# Fitting a nanobody to an acyl-CoA thioesterase

How does a binder cover greasy side chains when charged groups sit right beside them? This site on an acyl-CoA thioesterase from Rhodobacterales is mostly loops, mixing leucine and proline with glutamate, arginine and exposed backbone. Burying the nonpolar parts is generally favorable, but polar groups that lose their water need new partners.

Target sequence: MDDSSPLHLLEIAISFGDCDPAGIVYYPNYFRWFDRCFHSYVAARHGGHDALRRALQSRGLGLVSASGRFRTPGLEGELLRVEMRAVNWSKRTMTLGYIARVGERVVIEGEEVRAIFVEDGAGGIRAGSMEPFREMVDG

Starting nanobody (VHH): QVQLQESGGGLVQAGGSLRLSCKASGITVSKFIMTWYRQAPGKERELVALISLRDYTWTVDSVKGRFTISRDNVQNTVYLEMNNLKPEDTAVYYCNASLDRKGLDYWGQGTQVTVSS

Folding the sequences together gives this model.
């Protein structure tokens, strides 16, 4: 088990409403929790929630892909630690790596790829540069 | 005082069966997520099976179809039924009771399972 501190941490008390009737987390909730972790991470590093909100809303930040590898079930009554373990920047994308665990037990390993979509001047859409956004997050 | 006492381990030939028991005192097994772990010499402890608060059961792929976890609330005991045992199942098996509030974990002392070829 990797004991290094995560880049960002979101704790979820898994409740009845997060689960199917068998008490197993309804799987899309993991992706909602990854998204919350991402936004929380960016807000913490930017230092201001209003500027972040404007940047996310006005820059066309979108999801290119999201995936999960399910290792063990998440269960009603558990405390889930959603850990952001990696952020890798390229010119046009950022790639986010997550591990969600209950104690030492890994529940899901997640990945998101995000990009900023801009108009290309011909009415189409293309990926824009991540550099301005990276400066806002990493400074 | 919380105690988890494993029993039912021993030496068995490959292909054989064992039933492990985890008798609890000081807690009620139906109010905890109950888990079996195992640890072979020189290896990391690995999760084998769990049973949720709502009796959902899960087993690791390597024992799927061979091992079954169950819970007897009257006897306050959790079982691991192990069939078609293989030498690679040789390990000390531990019972765990966890309550997610404040990270409470209780562990038994373990019971040895040895599968000979």
């Amino acid at each position: 088990m990797d004991d290094s501190s995560p880049l960002h941490l979101l704790e979820i008390a898994i409740s009845f409403g997060d689960c199917d009737p068998a008490g197993i987390v309804y799987y899309p909730n993991y992706f909602r929790w990854f998204d919350r972790c991402f936004h929380s991470y960016v807000a913490a590093r930017h230092g201001g929630h209003d500027a972040l909100r404007r940047a996310l809303q006005s820059r066309g930040l979108g999801l290119v892909s999201a995936s999960g590898r399910f290792r063990t079930p998440g269960l009603e009554g558990e405390l889930l630690r959603v850990e952001m373990r990696a952020v890798n920047w390229s010119k046009r994308t950022m790639t986010l790596g997550y591990i969600a665990r209950v104690g030492e037990r890994v529940v899901i390993e997640g990945e998101e790829v995000r990009a900023i979509f801009v108009e290309d001047g011909a009415g189409g859409i293309r990926a824009g540069s991540m550099e301005p956004f990276r400066e806002m997050v990493d400074g | 005082q919380v105690q988890l006492q494993e029993s039912g381990g021993g030496l068995v030939q490959a292909g054989g069966s064992l039933r492990l028991s985890c008798k609890a005192s000081g807690i009620t097994v139906s109010k905890f997520i109950m888990t079996w772990y195992r640890q072979a010499p020189g290896k990391e402890r690995e999760l084998v099976a769990l049973i949720s608060l709502r009796d959902y059961t899960w087993t690791v792929d390597s024992v799927k179809g061979r091992f079954t976890i169950s819970r007897d609330n009257v006897q306050n005991t959790v079982y691991l039924e192990m069939n078609n045992l293989k030498p690679e199942d040789t390990a000390v098996y531990y019972c765990n009771a966890s309550l997610d509030r404040k990270g409470l974990d209780y562990w038994g002392q373990g019971t040895q399972v040895t599968v000979s070829s």

Numbering runs sequentially along each chain, without an antibody scheme. All structures and binding changes here are computational predictions, not laboratory observations. Each variant is compared with its parent, the best design so far.

## 1. What does Y56F/R101I do?

Prediction: Computed binding goes up, and this variant becomes the parent. In CDR2, F56 keeps the tyrosine's contacts with target I24 and P73 and adds A22. In CDR3, where R101 has no steady partner, I101 lies against target A13 and G77 and forms a backbone hydrogen bond with G77. Either substitution could be responsible.

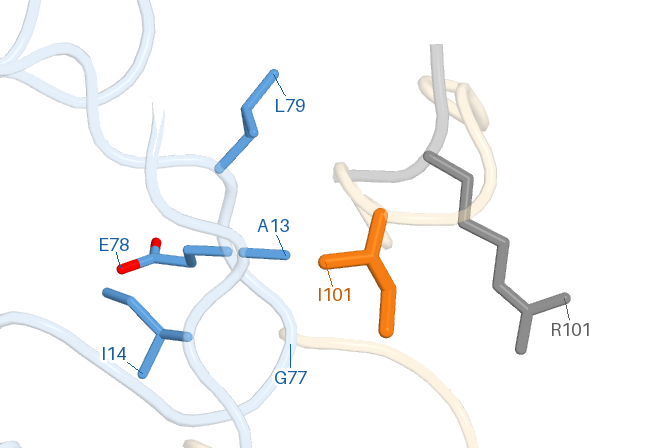
R101I near target A13, G77 and L79, with the old side chain gray, the new one orange and target residues blue. Dashes in these pictures mark polar contacts in a single prediction; the text follows the consensus of the predictions, so the two can differ.

## 2. How does I33P fare in CDR1?

Prediction: Predicted affinity is higher, so I33P is carried forward. Proline retains isoleucine's contacts with target L75 and E78 and adds G77. Elsewhere, binder R45 gains a salt bridge to target E104, while binder D100 loses both a like-charge encounter with target E78 and a hydrogen bond to L79. A smaller residue may let the interface settle differently.

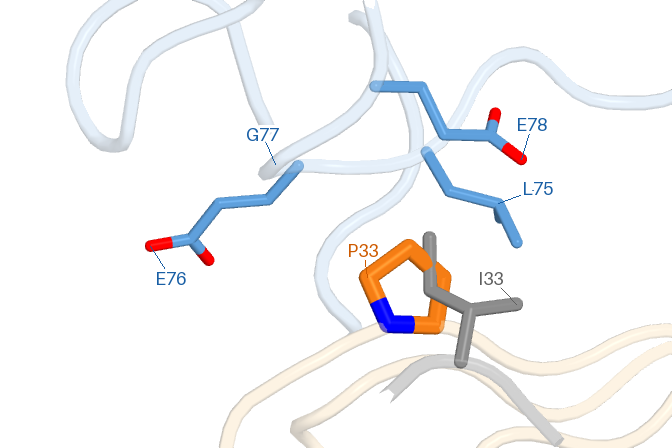
I33P beside target L75, E76, G77 and E78.

## 3. What follows from L99P in CDR3?

Prediction: The variant is predicted to bind more tightly and becomes the parent. Leucine only grazes target G77 and L79, whereas proline rests against V102 and makes a backbone hydrogen bond with L79. Neighboring binder S98 gains a hydrogen bond to target E78. Proline's ring may hold the loop in a shape that suits these bonds.

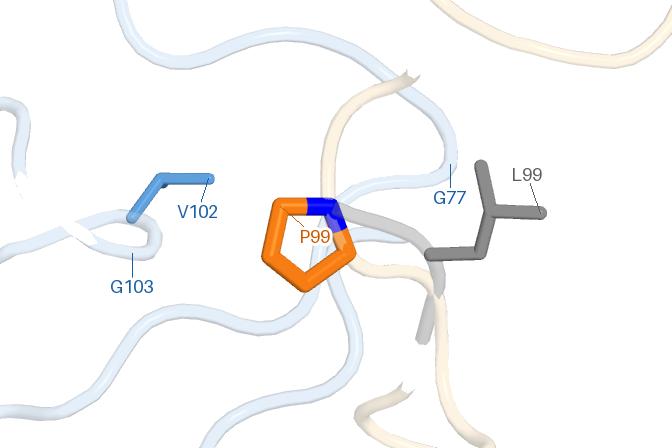
L99P with target G77, V102 and G103.

## 4. What happens with L53Q/R54F?

Prediction: Computed binding goes down, and the parent stays. Q53 trades leucine's packing against target E76 for a hydrogen bond to its backbone. F54 touches target G23 and E76 but gives up arginine's salt bridge to E76. Binder positions 52, 54 and 56 all lose contact with target A22, which may contribute, though neither substitution can be blamed alone.

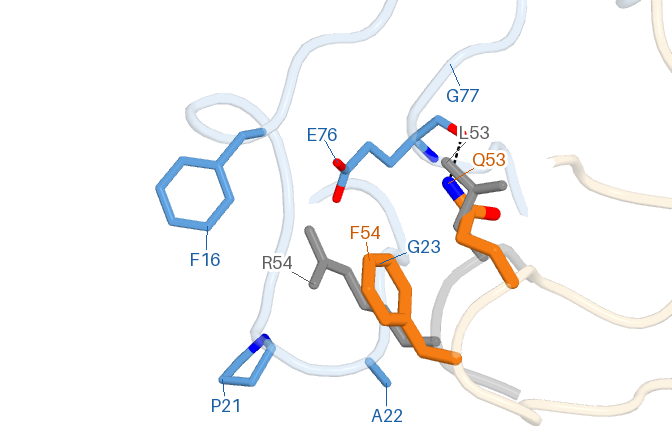
L53Q/R54F near target A22, G23 and E76.

## 5. How does S98F affect binding?

Prediction: The predicted effect is negative, so serine stays. Phenylalanine reaches target V102 but loses serine's hydrogen bond and packing with E78. The backbone bond between binder P99 and target L79 also disappears. The new greasy contact apparently cannot repay those losses.

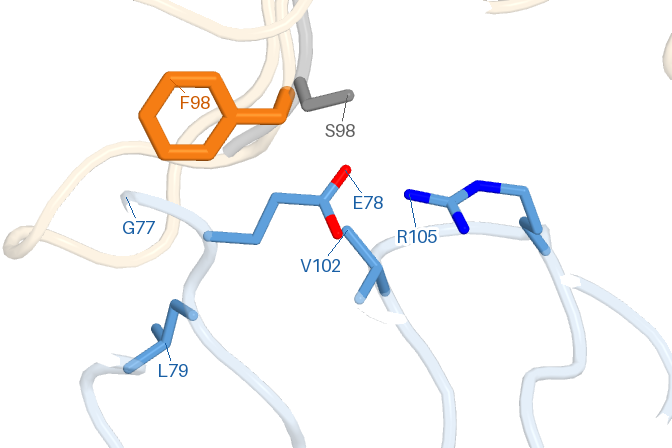
S98F among target E78, L79 and V102.

## 6. What does L50E do in CDR2?

Prediction: Predicted affinity is far lower, and leucine is retained. L50 sits against target P73, L75 and R105, while the glutamate variant cannot be placed reliably. Although R105 offers an opposite charge, burying a carboxylate beside proline and leucine is probably too costly.

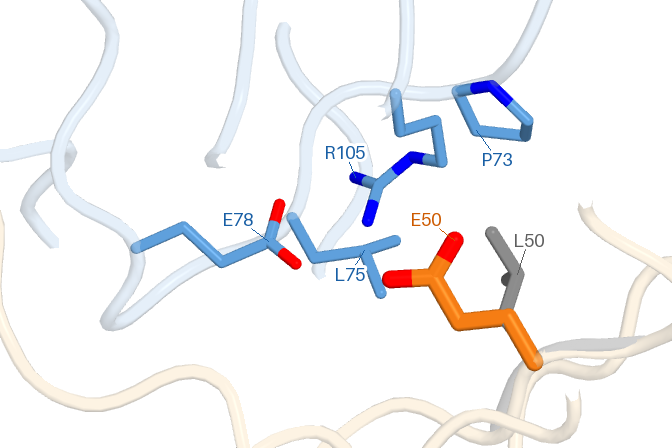
L50E overlaid on the parent's pose, near target P73, L75, E78 and R105.

## 7. What comes of I101V?

Prediction: Computed binding is about the same, and the parent stays. Valine touches target A13 just as isoleucine does, suggesting that the extra carbon adds little.

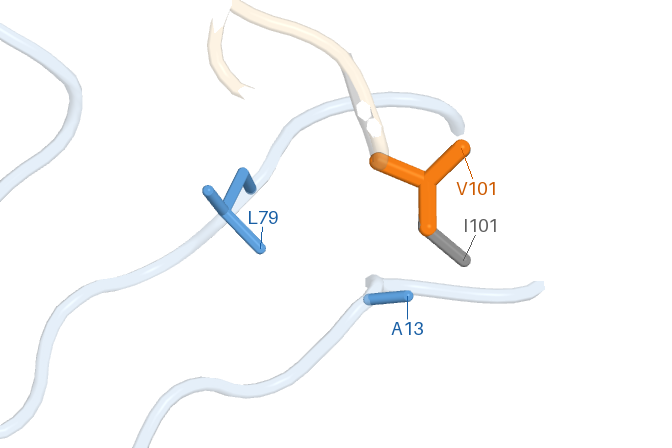
I101V beside target A13 and L79.

## 8. How does S52T fare?

Prediction: The predicted effect is roughly neutral, so S52T is not kept. Both residues hydrogen-bond to the backbone of target A22 and touch L75. Binder L50 loses contact with target R105, and binder F56 with target I24, at no evident net cost.

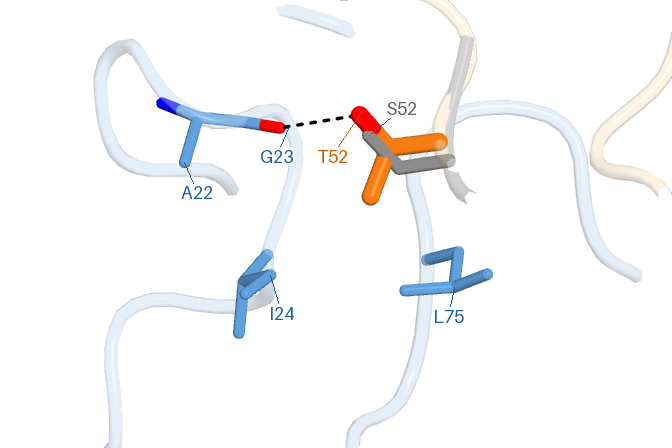
S52T near target A22, I24 and L75.

## 9. What happens with P33V?

Prediction: Predicted affinity holds about level, and proline stays. Valine covers the same target residues, L75 and E78. Binder S52 and F56 let go of target A22, while F56 picks up P73 and L75. Compactness may therefore matter more at position 33 than proline's ring.

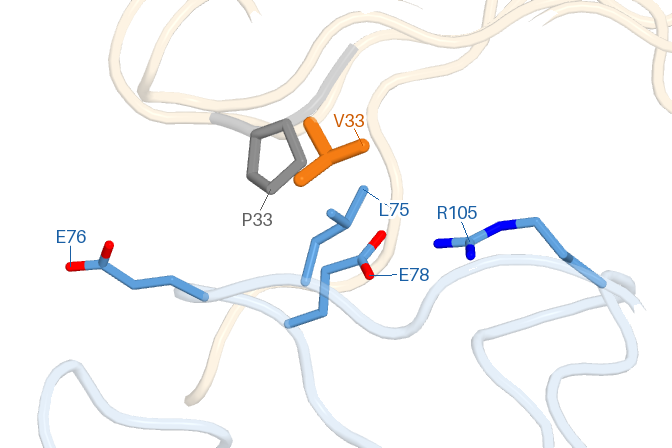
P33V with target L75, E76, E78 and R105.

## 10. What does D100G do?

Prediction: Computed binding is essentially unchanged, leaving the parent in place. Aspartate and glycine both merely brush target G77, E78 and L79, so this side chain seems to contribute little.

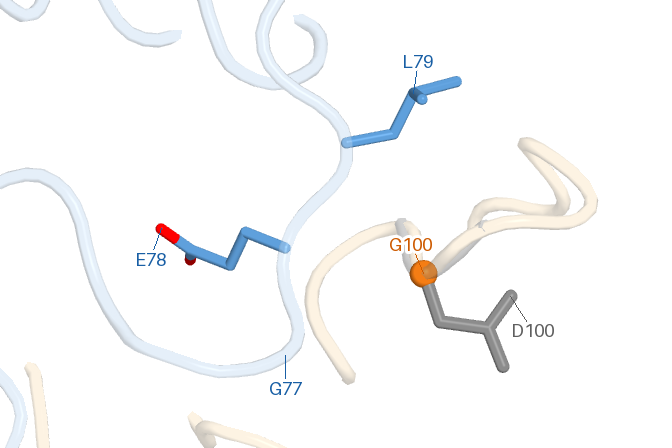
D100G beside target G77, E78 and L79.

## 11. How does P33I/F56Y affect binding?

Prediction: The variant is predicted to bind much more weakly and is dropped. In the parent, P33 contacts target L75 and E78, and F56 contacts A22 and I24. With both starting residues restored, no dependable pose emerges. The starting design accommodates this same pair, so the contacts do not explain the size of the fall.

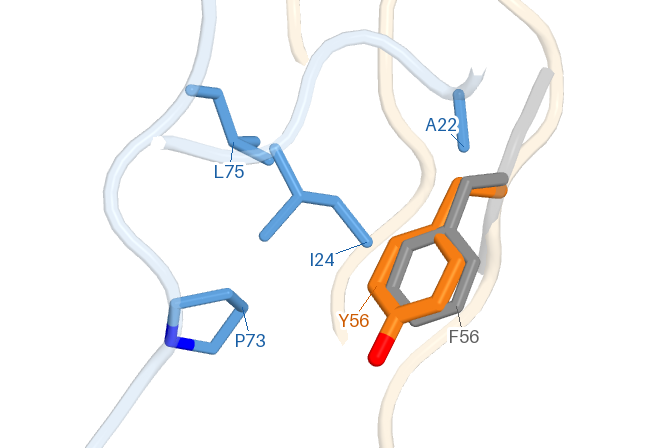
The F56Y substitution near target A22, I24, P73 and L75.

## 12. What follows from S52D?

Prediction: Computed binding goes down sharply, and serine stays. S52 bonds to the backbone of target A22 and touches L75, whereas the aspartate variant has no trustworthy placement. Since threonine is tolerated, the likely trouble is replacing a hydroxyl with a charged group that cannot donate a hydrogen bond.

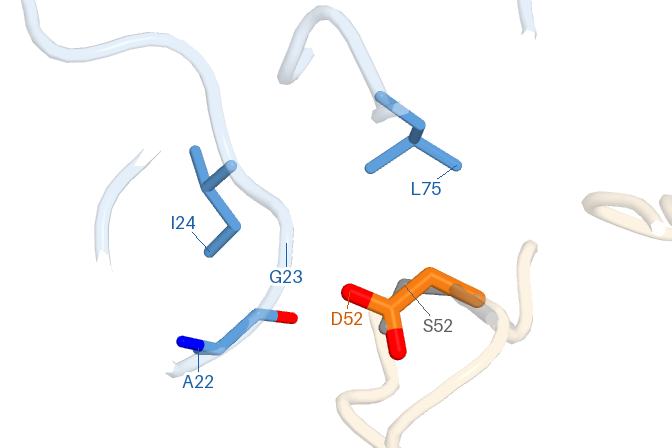
S52D overlaid on the parent's pose, near target A22, G23, I24 and L75.

## 13. What comes of I101Y?

Prediction: Predicted affinity is about the same, so isoleucine remains. Tyrosine only skims target A13, G77 and L79, which suggests that isoleucine's firmer contact with A13 is dispensable.

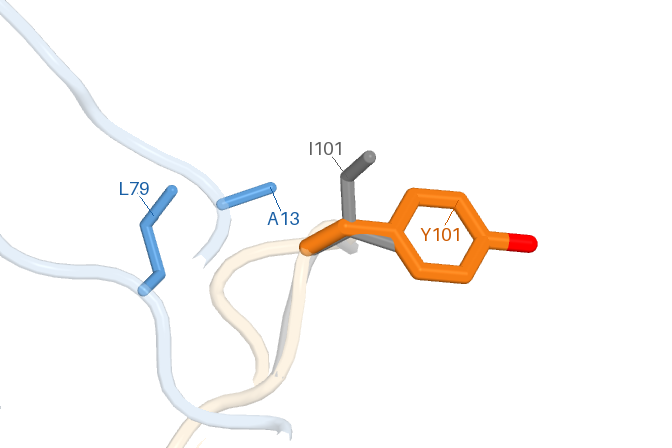
I101Y with target A13 and L79.

## 14. How does R54Y/F56W fare?

Prediction: The predicted effect is about neutral, and the parent stays. Y54 replaces the salt bridge to target E76 with a hydrogen bond and packing, and touches G23 instead of A22. W56 keeps target A22 and I24 and adds P73 and L75. The salt bridge appears replaceable, though one substitution may be compensating for the other.

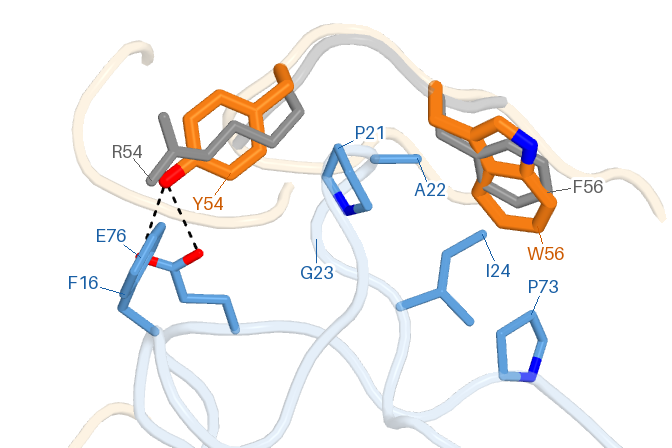
R54Y/F56W among target A22, G23, I24, P73 and E76.

## 15. What does G103P do in CDR3?

Prediction: Predicted affinity is lower, so the binder keeps its glycine. Neither residue makes more than glancing contact with target L79. Despite some new packing elsewhere, the hydrogen bonds from binder S98 to target E78 and binder P99 to target L79 are lost. Proline may force a loop shape that pulls them apart.

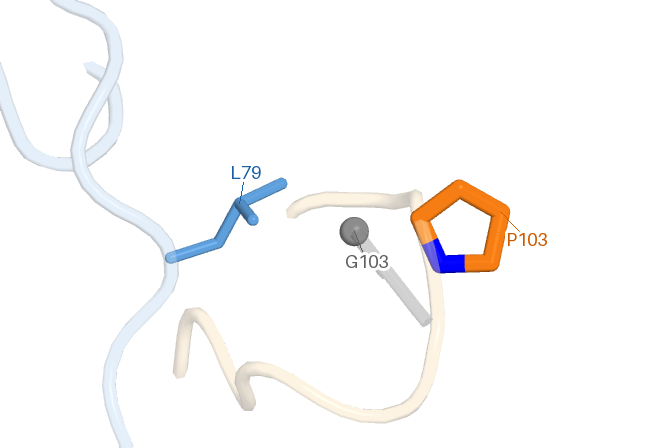
Binder G103P near target L79.

## What does this target want from a binder?

The best design is variant 3, carrying I33P/Y56F/L99P/R101I. It is predicted to bind far more tightly than the start, with moderate confidence in the modelled interface.

Final sequence: QVQLQESGGGLVQAGGSLRLSCKASGITVSKFPMTWYRQAPGKERELVALISLRDFTWTVDSVKGRFTISRDNVQNTVYLEMNNLKPEDTAVYYCNASPDIKGLDYWGQGTQVTVSS

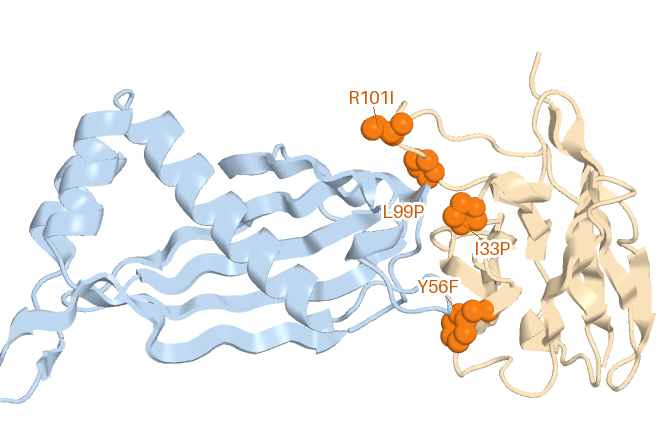
The final complex, with the target pale blue, the binder pale orange and side chains that differ from the start as orange spheres.

The predictions favor nonpolar cover around target L75, P73 and I24: a compact proline or valine at binder position 33, leucine at 50, and phenylalanine at 56, or tryptophan when paired with Y54. Binder W58 and the salt bridge from binder R45 to target E104 are also part of the interface, though neither is tested by substitution.

For the polar contacts, they favor a small hydroxyl side chain at binder 52, a partner for target E76 at binder 54, and serine and proline at binder 98 and 99 to meet target E78 and the L79 backbone. Binder 100 tolerates glycine, and 101 accepts isoleucine, valine or tyrosine.

The binder changes they argue against are negative charge at 50 or 52, a bulky ring at 98, proline at 103, and the pairs L53Q/R54F and P33I/F56Y.